# Shaping a minibinder for Cmr5

Our target is Cmr5, a CRISPR type III-B/RAMP module-associated protein from Kyrpidia.

Target sequence: MQTRQQQWARDVYEKIDRVEKRSREEQKDYGRICVSFPALLHASGLCQAVAFCQAKGSAPGREHFIQFLNDLADTVGVDHSWTVAREADLVQYMRLTQRVMQAATWYKRYAEAILKVQPGED

Starting minibinder: MSEFQRTLLELIEMADKAETMEELKAAAKGFKKLRKELAKYTGTSPEAARLHTITEDILALINMVYDESDLPTFKRPLQLFRRMAEQ

Backbone model:
Amino acid sequence: MQTRQQQWARDVYEKIDRVEKRSREEQKDYGRICVSFPALLHASGLCQAVAFCQAKGSAPGREHFIQFLNDLADTVGVDHSWTVAREADLVQYMRLTQRVMQAATWYKRYAEAILKVQPGED
Amino acid sequence: MSEFQRTLLELIEMADKAETMEELKAAAKGFKKLRKELAKYTGTSPEAARLHTITEDILALINMVYDESDLPTFKRPLQLFRRMAEQ
Repeated sequence: MQTRQQQWARDVYEKIDRVEKRSREEQKDYGRICVSFPALLHASGLCQAVAFCQAKGSAPGREHFIQFLNDLADTVGVDHSWTVAREADLVQYMRLTQRVMQAATWYKRYAEAILKVQPGED
Repeated sequence: MSEFQRTLLELIEMADKAETMEELKAAAKGFKKLRKELAKYTGTSPEAARLHTITEDILALINMVYDESDLPTFKRPLQLFRRMAEQ
């Protein structure tokens, strides 16, 4: 039996490894979201951070926002709709937010280490 | 108020006033320069480390701004970072 952190580290690694096999442009697009999402989550809260990515991901050429949200949802065990972010009660919302922050930090770590994407890099 | 703290607060005000991508990118250049200077002291100054983290978070958010329609969403978190920098 593995700890939650071990399981998340493996899951996130597999997702980042798939992205690493794509073009450098795709790696940068996905990686920029990974390195930025923890800051967005911290500053805006879960519901607003998810809504921002959903809105951006509805535009052509920005599907990587939806891909990231789907991957993050899979890691933390929520539906790809993220309806839980709007409908959870306060206690569940705060707990989900902490889980999502922890998972998003793994995405940031691996995007920096494997995809070689840094905050604020063009 | 330290010189670094003052510079960060001035850059936050510049970013808050930005109405075009060009104005935001000009502020981002200032944040990048500040990050570089702060990095020299993060190992020995807790204040520099704190300001460096705030600066990096702001730069990360600027990278999510694709056009002027994103500015309101970016500016809301900026008020939190202003308060954090003032501590």

The structures we discuss are predictions, and every change in binding is computed from them rather than measured.

## 1. Y66E

Per the model, binding moves upward after Y66E. The binder's loop tyrosine rests against target R62 and F65 and hydrogen-bonds to H64. Glutamate instead forms salt bridges with target K56 and R62, although binder D67 loses its own bridge to R62. An acid seems to suit this basic patch, and this candidate becomes our baseline.

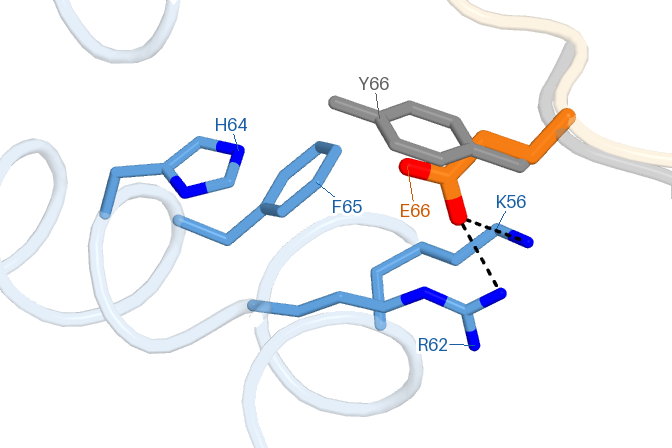
Y66E beside target K56, R62, H64 and F65, with the old side chain gray, the new orange and target residues blue. The close-ups each come from a single predicted structure, whose polar contacts are dashed; the description keeps to bonds found in a majority of the models.

## 2. E56K

For E56K, the computed call is weaker binding, so the baseline stays. Either side chain on helix 3 only grazes target P119. The cost may be indirect, since binder K32 loses a hydrogen bond to the target's G120 backbone and binder F74 leaves target F52.

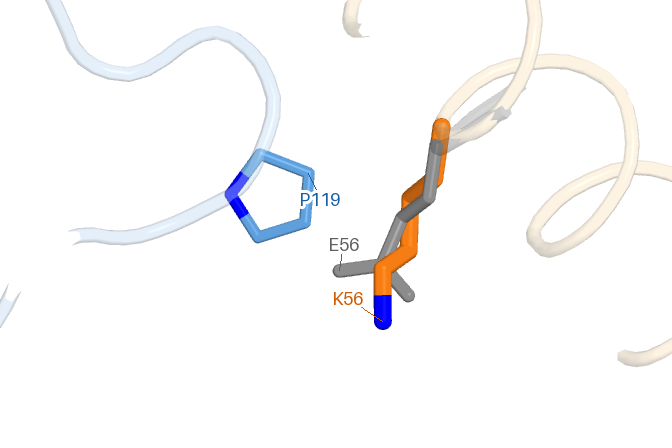
E56K near target P119.

## 3. A60I and M64K

Predicted binding after A60I and M64K is, tentatively, much reduced. In the baseline, both helix 3 residues sit against target S36, with the methionine also reaching L40 and F52. The candidate cannot be placed reliably. Crowding or a buried charge could be responsible, but we cannot separate them.

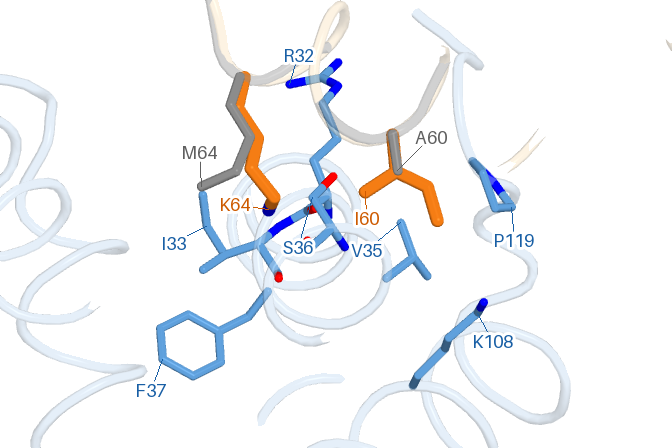
A60I and M64K laid onto the earlier pose, near target I33, S36 and F37.

## 4. M64L and T73I

Swap in M64L and T73I, and we expect a stronger binder. Leucine keeps methionine's contacts with target S36, L40 and F52. On helix 4, isoleucine retains threonine's contact with target F52 and adds L40, plausibly covering this hydrophobic patch better. We carry both forward.

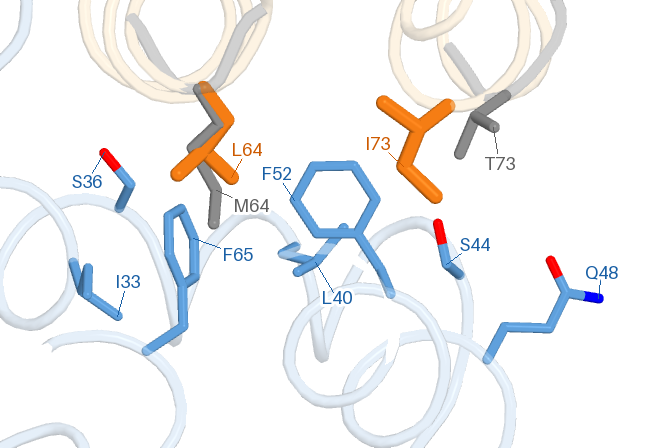
M64L and T73I with target S36, L40 and F52.

## 5. L59T and L61W

In this model, L59T and L61W appear to leave binding far worse, with no dependable pose. On the baseline's helix 3, L59 only skims target G120, while binder L61 lies against target A39 and L40. Tryptophan may be too large there, though threonine could also destabilize the helix.

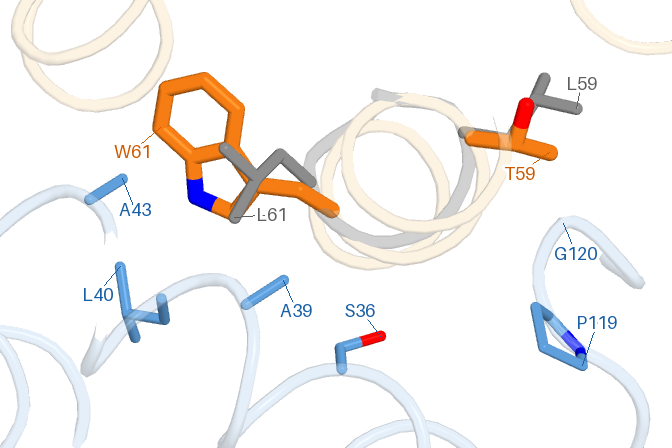
L59T and L61W near target A39, L40 and G120.

## 6. I73T and Q79E

The model's verdict on I73T with Q79E is detrimental. Threonine keeps target F52 but gives up L40, which binder L64 also loses. Binder position 79 has no lasting contact either way, so reduced hydrophobic packing is the likelier explanation.

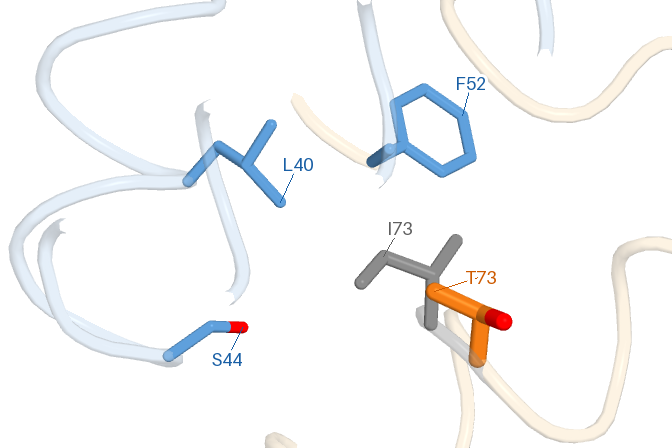
I73T beside target L40, S44 and F52.

## 7. L59E and E66F

After L59E and E66F, modelled binding moves sharply downward. Phenylalanine lies against target R62 and F65 but forfeits the salt bridges to K56 and R62. Binder E59 settles onto target G120, while binder N63 stops packing there. I suspect the missing bridges, though neither mutation is tested alone.

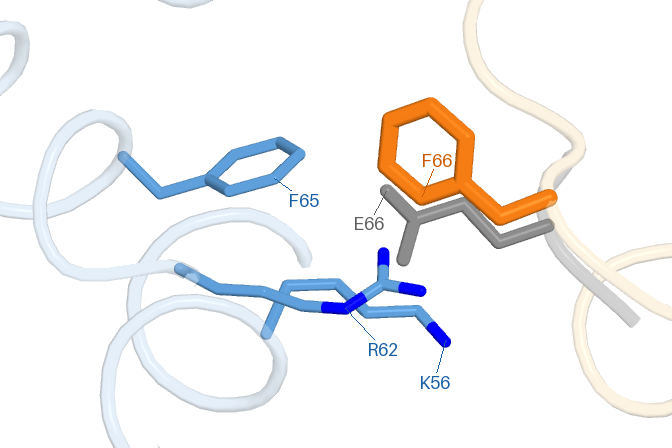
E66F with target K56, R62 and F65.

## 8. E66Y and I73G

For E66Y with I73G, the prediction is weakened binding. Tyrosine trades the salt bridges for its original contacts with target R62, H64 and F65. Glycine, lacking a side chain, lets go of target L40 and F52. Either loss could matter.

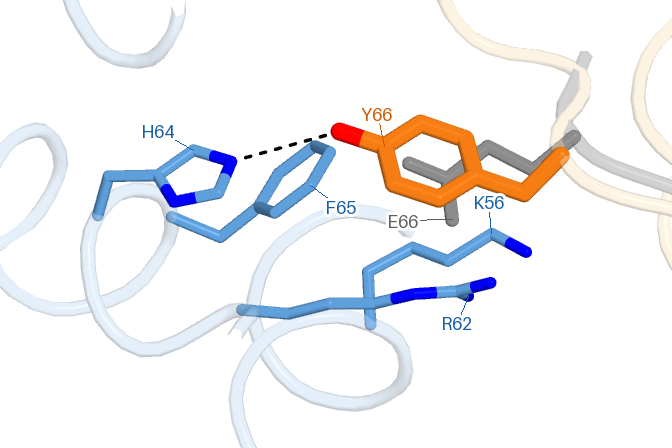
E66Y among target K56, R62, H64 and F65.

## 9. D57G and L80N

Computed binding after D57G and L80N is tentatively improved. On helix 3, aspartate leans on target A39, whereas glycine only brushes it. On helix 4, asparagine replaces leucine's glancing contacts with a hydrogen bond to target Q48.

The pose also shifts, bringing binder T53 onto target H42 and A43 while sacrificing hydrogen bonds to target S36 and P119. Removing the aspartate may let the helix settle differently, but the credit belongs to the pair, and both join the baseline.

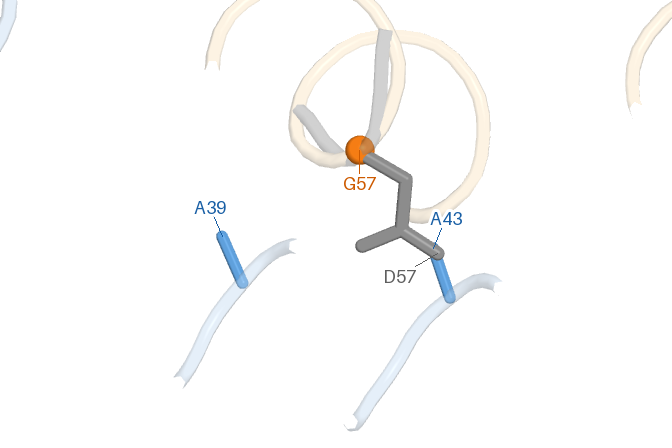
D57G near target A39 and A43, with the old binder laid onto the new pose.

## 10. N63Q and L64V

Put in N63Q and L64V, and the predicted result is a much weaker binder. Leucine now nestles among target R32, I33, S36, F52 and F65; of these, valine reaches only R32 and F52. Glutamine touches target P119 but loses asparagine's hydrogen bond to S36. Side-chain length may matter at both positions.

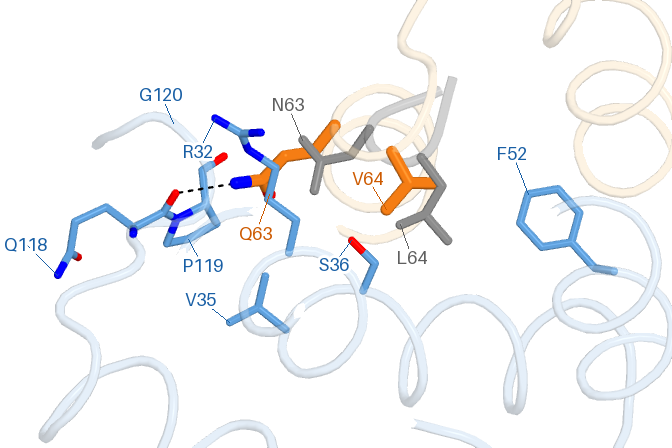
N63Q and L64V with target R32, S36, F52 and P119.

## 11. K32R

In this model, K32R appears to make binding worse. The helix 2 lysine only grazes target G120, and arginine finds no stable partner. These contacts do little to explain the drop.

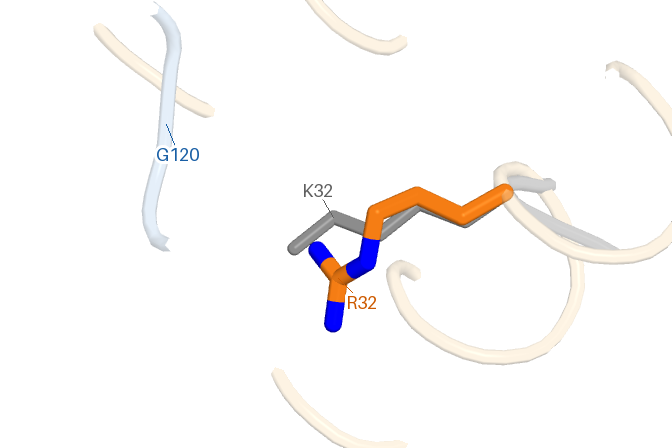
Binder K32R near target G120.

## 12. T53I and L61P

The model judges T53I with L61P severely detrimental and finds no trustworthy pose. In the baseline, the threonine meets target H42 and A43, and the leucine meets L40 and F52. Proline is the natural suspect, because it would interrupt backbone hydrogen bonding in helix 3.

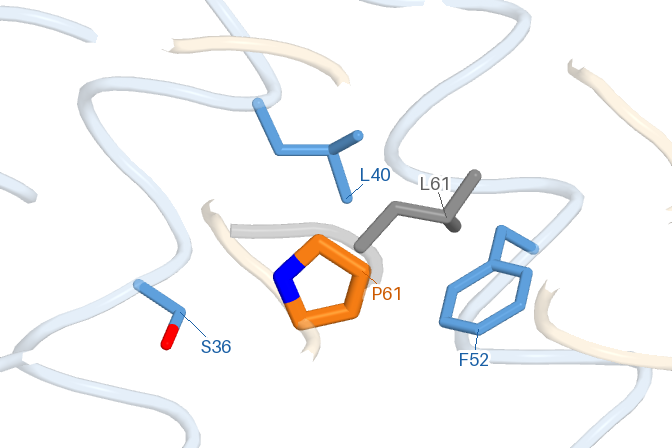
L61P laid onto the earlier pose, near target S36, L40 and F52.

## 13. H52K and L61M

With H52K and L61M, predicted binding rises. Binder position 52 makes no persistent contact before or after, and methionine keeps leucine's partners, target L40 and F52. Its flexibility might improve the fit, but the contacts show no clear cause. We keep both mutations.

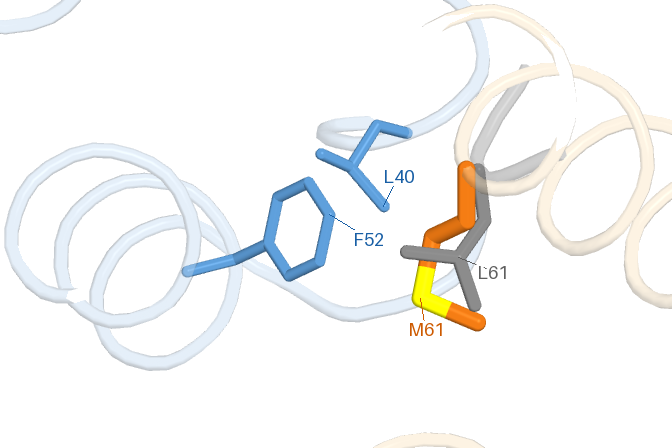
L61M beside target L40 and F52.

## 14. T53I and I73V

For T53I with I73V, the computed call is improved binding, and both enter the baseline. Binder position 53 still meets target H42 and A43, and position 73 still meets target F52, A55 and K56, so any better fit is subtle. Seeing T53I tolerated here strengthens our suspicion of proline in candidate 12.

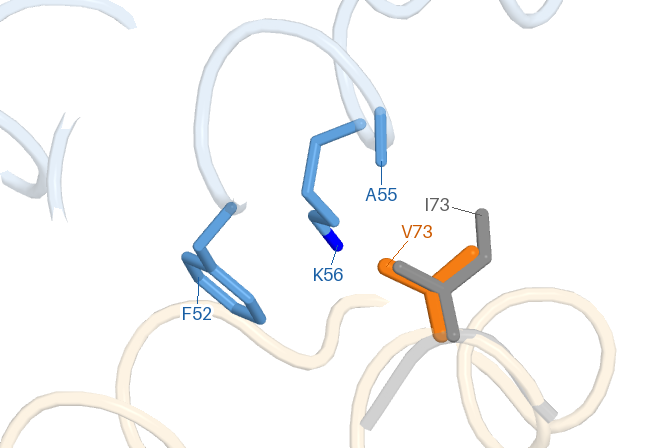
I73V with target F52, A55 and K56.

## 15. E56R and D70N

Modelled binding after E56R and D70N is, tentatively, far lower. On helix 4, aspartate's salt bridges to target K56 and R62 give way to a hydrogen bond with K56. Packing on target L40 and F52 also thins. Arginine gains a hydrogen bond to the target's D122 backbone, apparently too little to compensate.

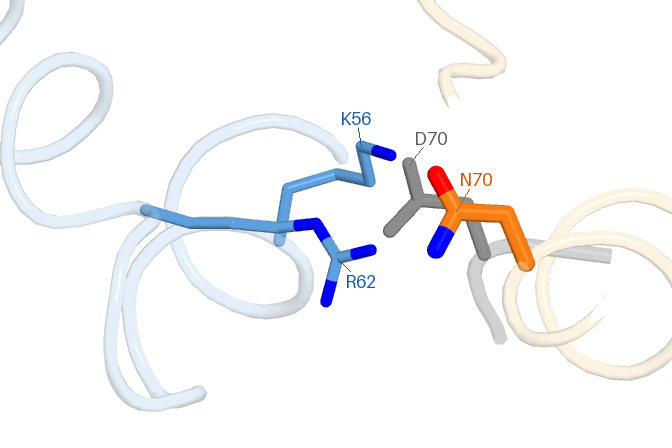
D70N near target K56 and R62.

## 16. E56F and V73I

Swap in E56F and V73I, and we expect a weaker binder. Phenylalanine, like glutamate, hardly reaches target A39, and isoleucine keeps valine's partners, target F52, A55 and K56. The contacts leave this result unexplained.

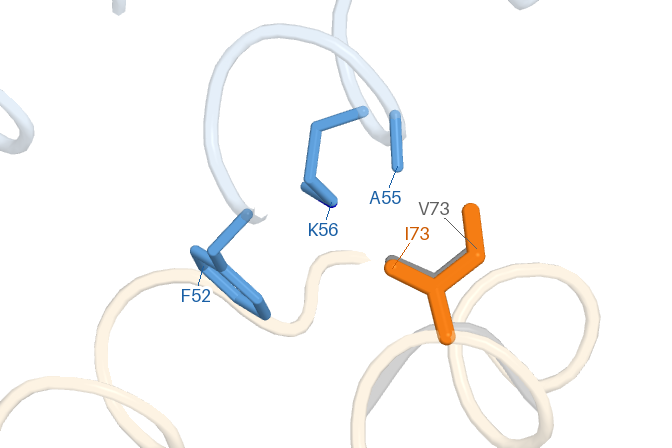
V73I beside target F52, A55 and K56.

## 17. N63D and V65L

In this model, N63D and V65L appear to weaken binding. Asparagine hydrogen-bonds to target S36 and the G120 backbone; aspartate loses both bonds, perhaps because its charged side chain cannot act as a donor. Binder loop position 65 stays peripheral, while neighboring E66 loses a hydrogen bond to target H64.

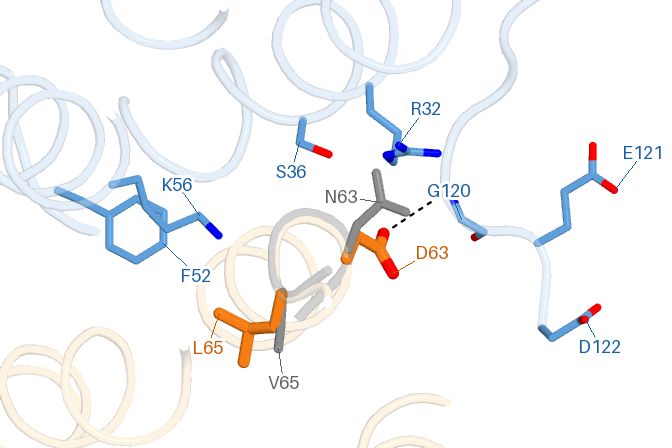
N63D and V65L with target S36, F52, K56 and G120.

## 18. N63D and L64Y

The computed verdict on N63D with L64Y is strongly detrimental, and no reliable pose emerges. Candidate 17 also carries N63D and suffers less, which suggests that tyrosine fits poorly where leucine sits among target I33, S36 and F52.

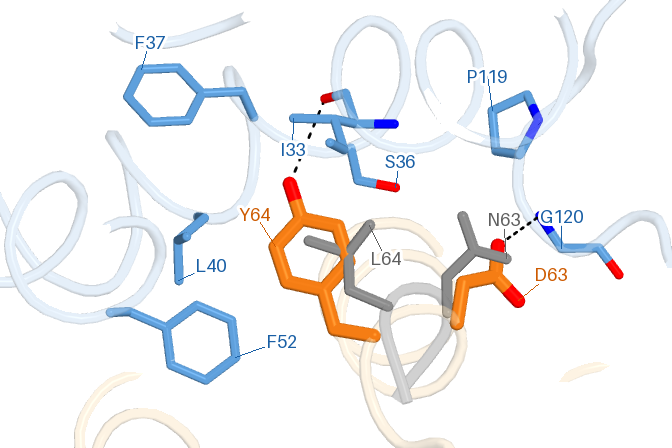
N63D and L64Y near target I33, S36, F52 and G120.

## 19. K32R

Per the model, K32R on this baseline leaves binding about level. Where lysine skims target G120, arginine hydrogen-bonds to the target's E121 backbone and rests against D122. Contacts with this possibly mobile tail may be worth little, and the baseline stands.

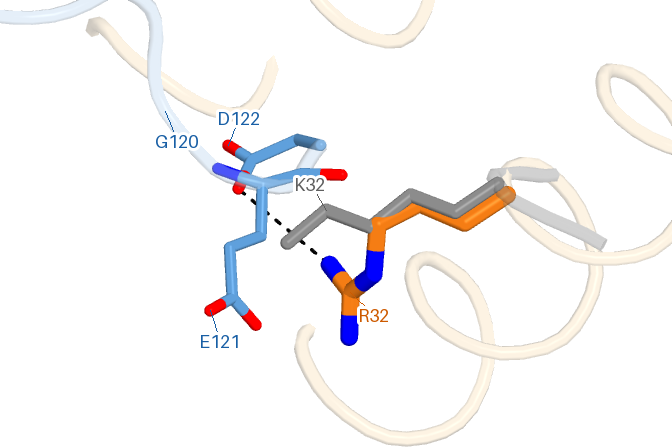
Binder K32R with target G120, E121 and D122.

## What this target wants

The best design overall is candidate 14, predicted to bind far better than the start through a confidently modelled interface. It carries H52K, T53I, D57G, L61M, M64L, Y66E, T73V and L80N.

Final sequence: MSEFQRTLLELIEMADKAETMEELKAAAKGFKKLRKELAKYTGTSPEAARLKIITEGILAMINLVEDESDLPVFKRPLQNFRRMAEQ

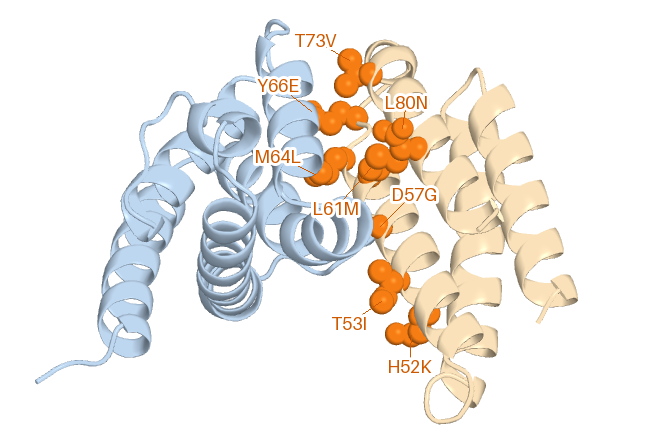
The final complex, with the target pale blue, the binder pale orange and side chains that differ from the start as orange spheres.

First, the predictions favor a closely fitted hydrophobic center. Binder M61, L64, V73 and P77 gather around target F52, small A60 lies against target S36 and L40, and binder I53 and F81 cover target A43.

Second, they favor acids at binder positions 66 and 70, which, along with D67, face the target's K56 and R62 patch. Neutral amides at binder positions 63 and 80 supply hydrogen bonds to target S36, G120 and Q48, in a pose that comes with glycine at binder position 57.

Finally, they disfavor removing the acids at binder positions 66 and 70, replacing N63, putting tryptophan or proline at 61, or making 64 charged, aromatic or shorter. Most of this evidence comes from paired mutations, so the overall pattern is firmer than any single rule: the model prefers medium-sized nonpolar side chains in the middle, with matched charges and hydrogen bonds around them.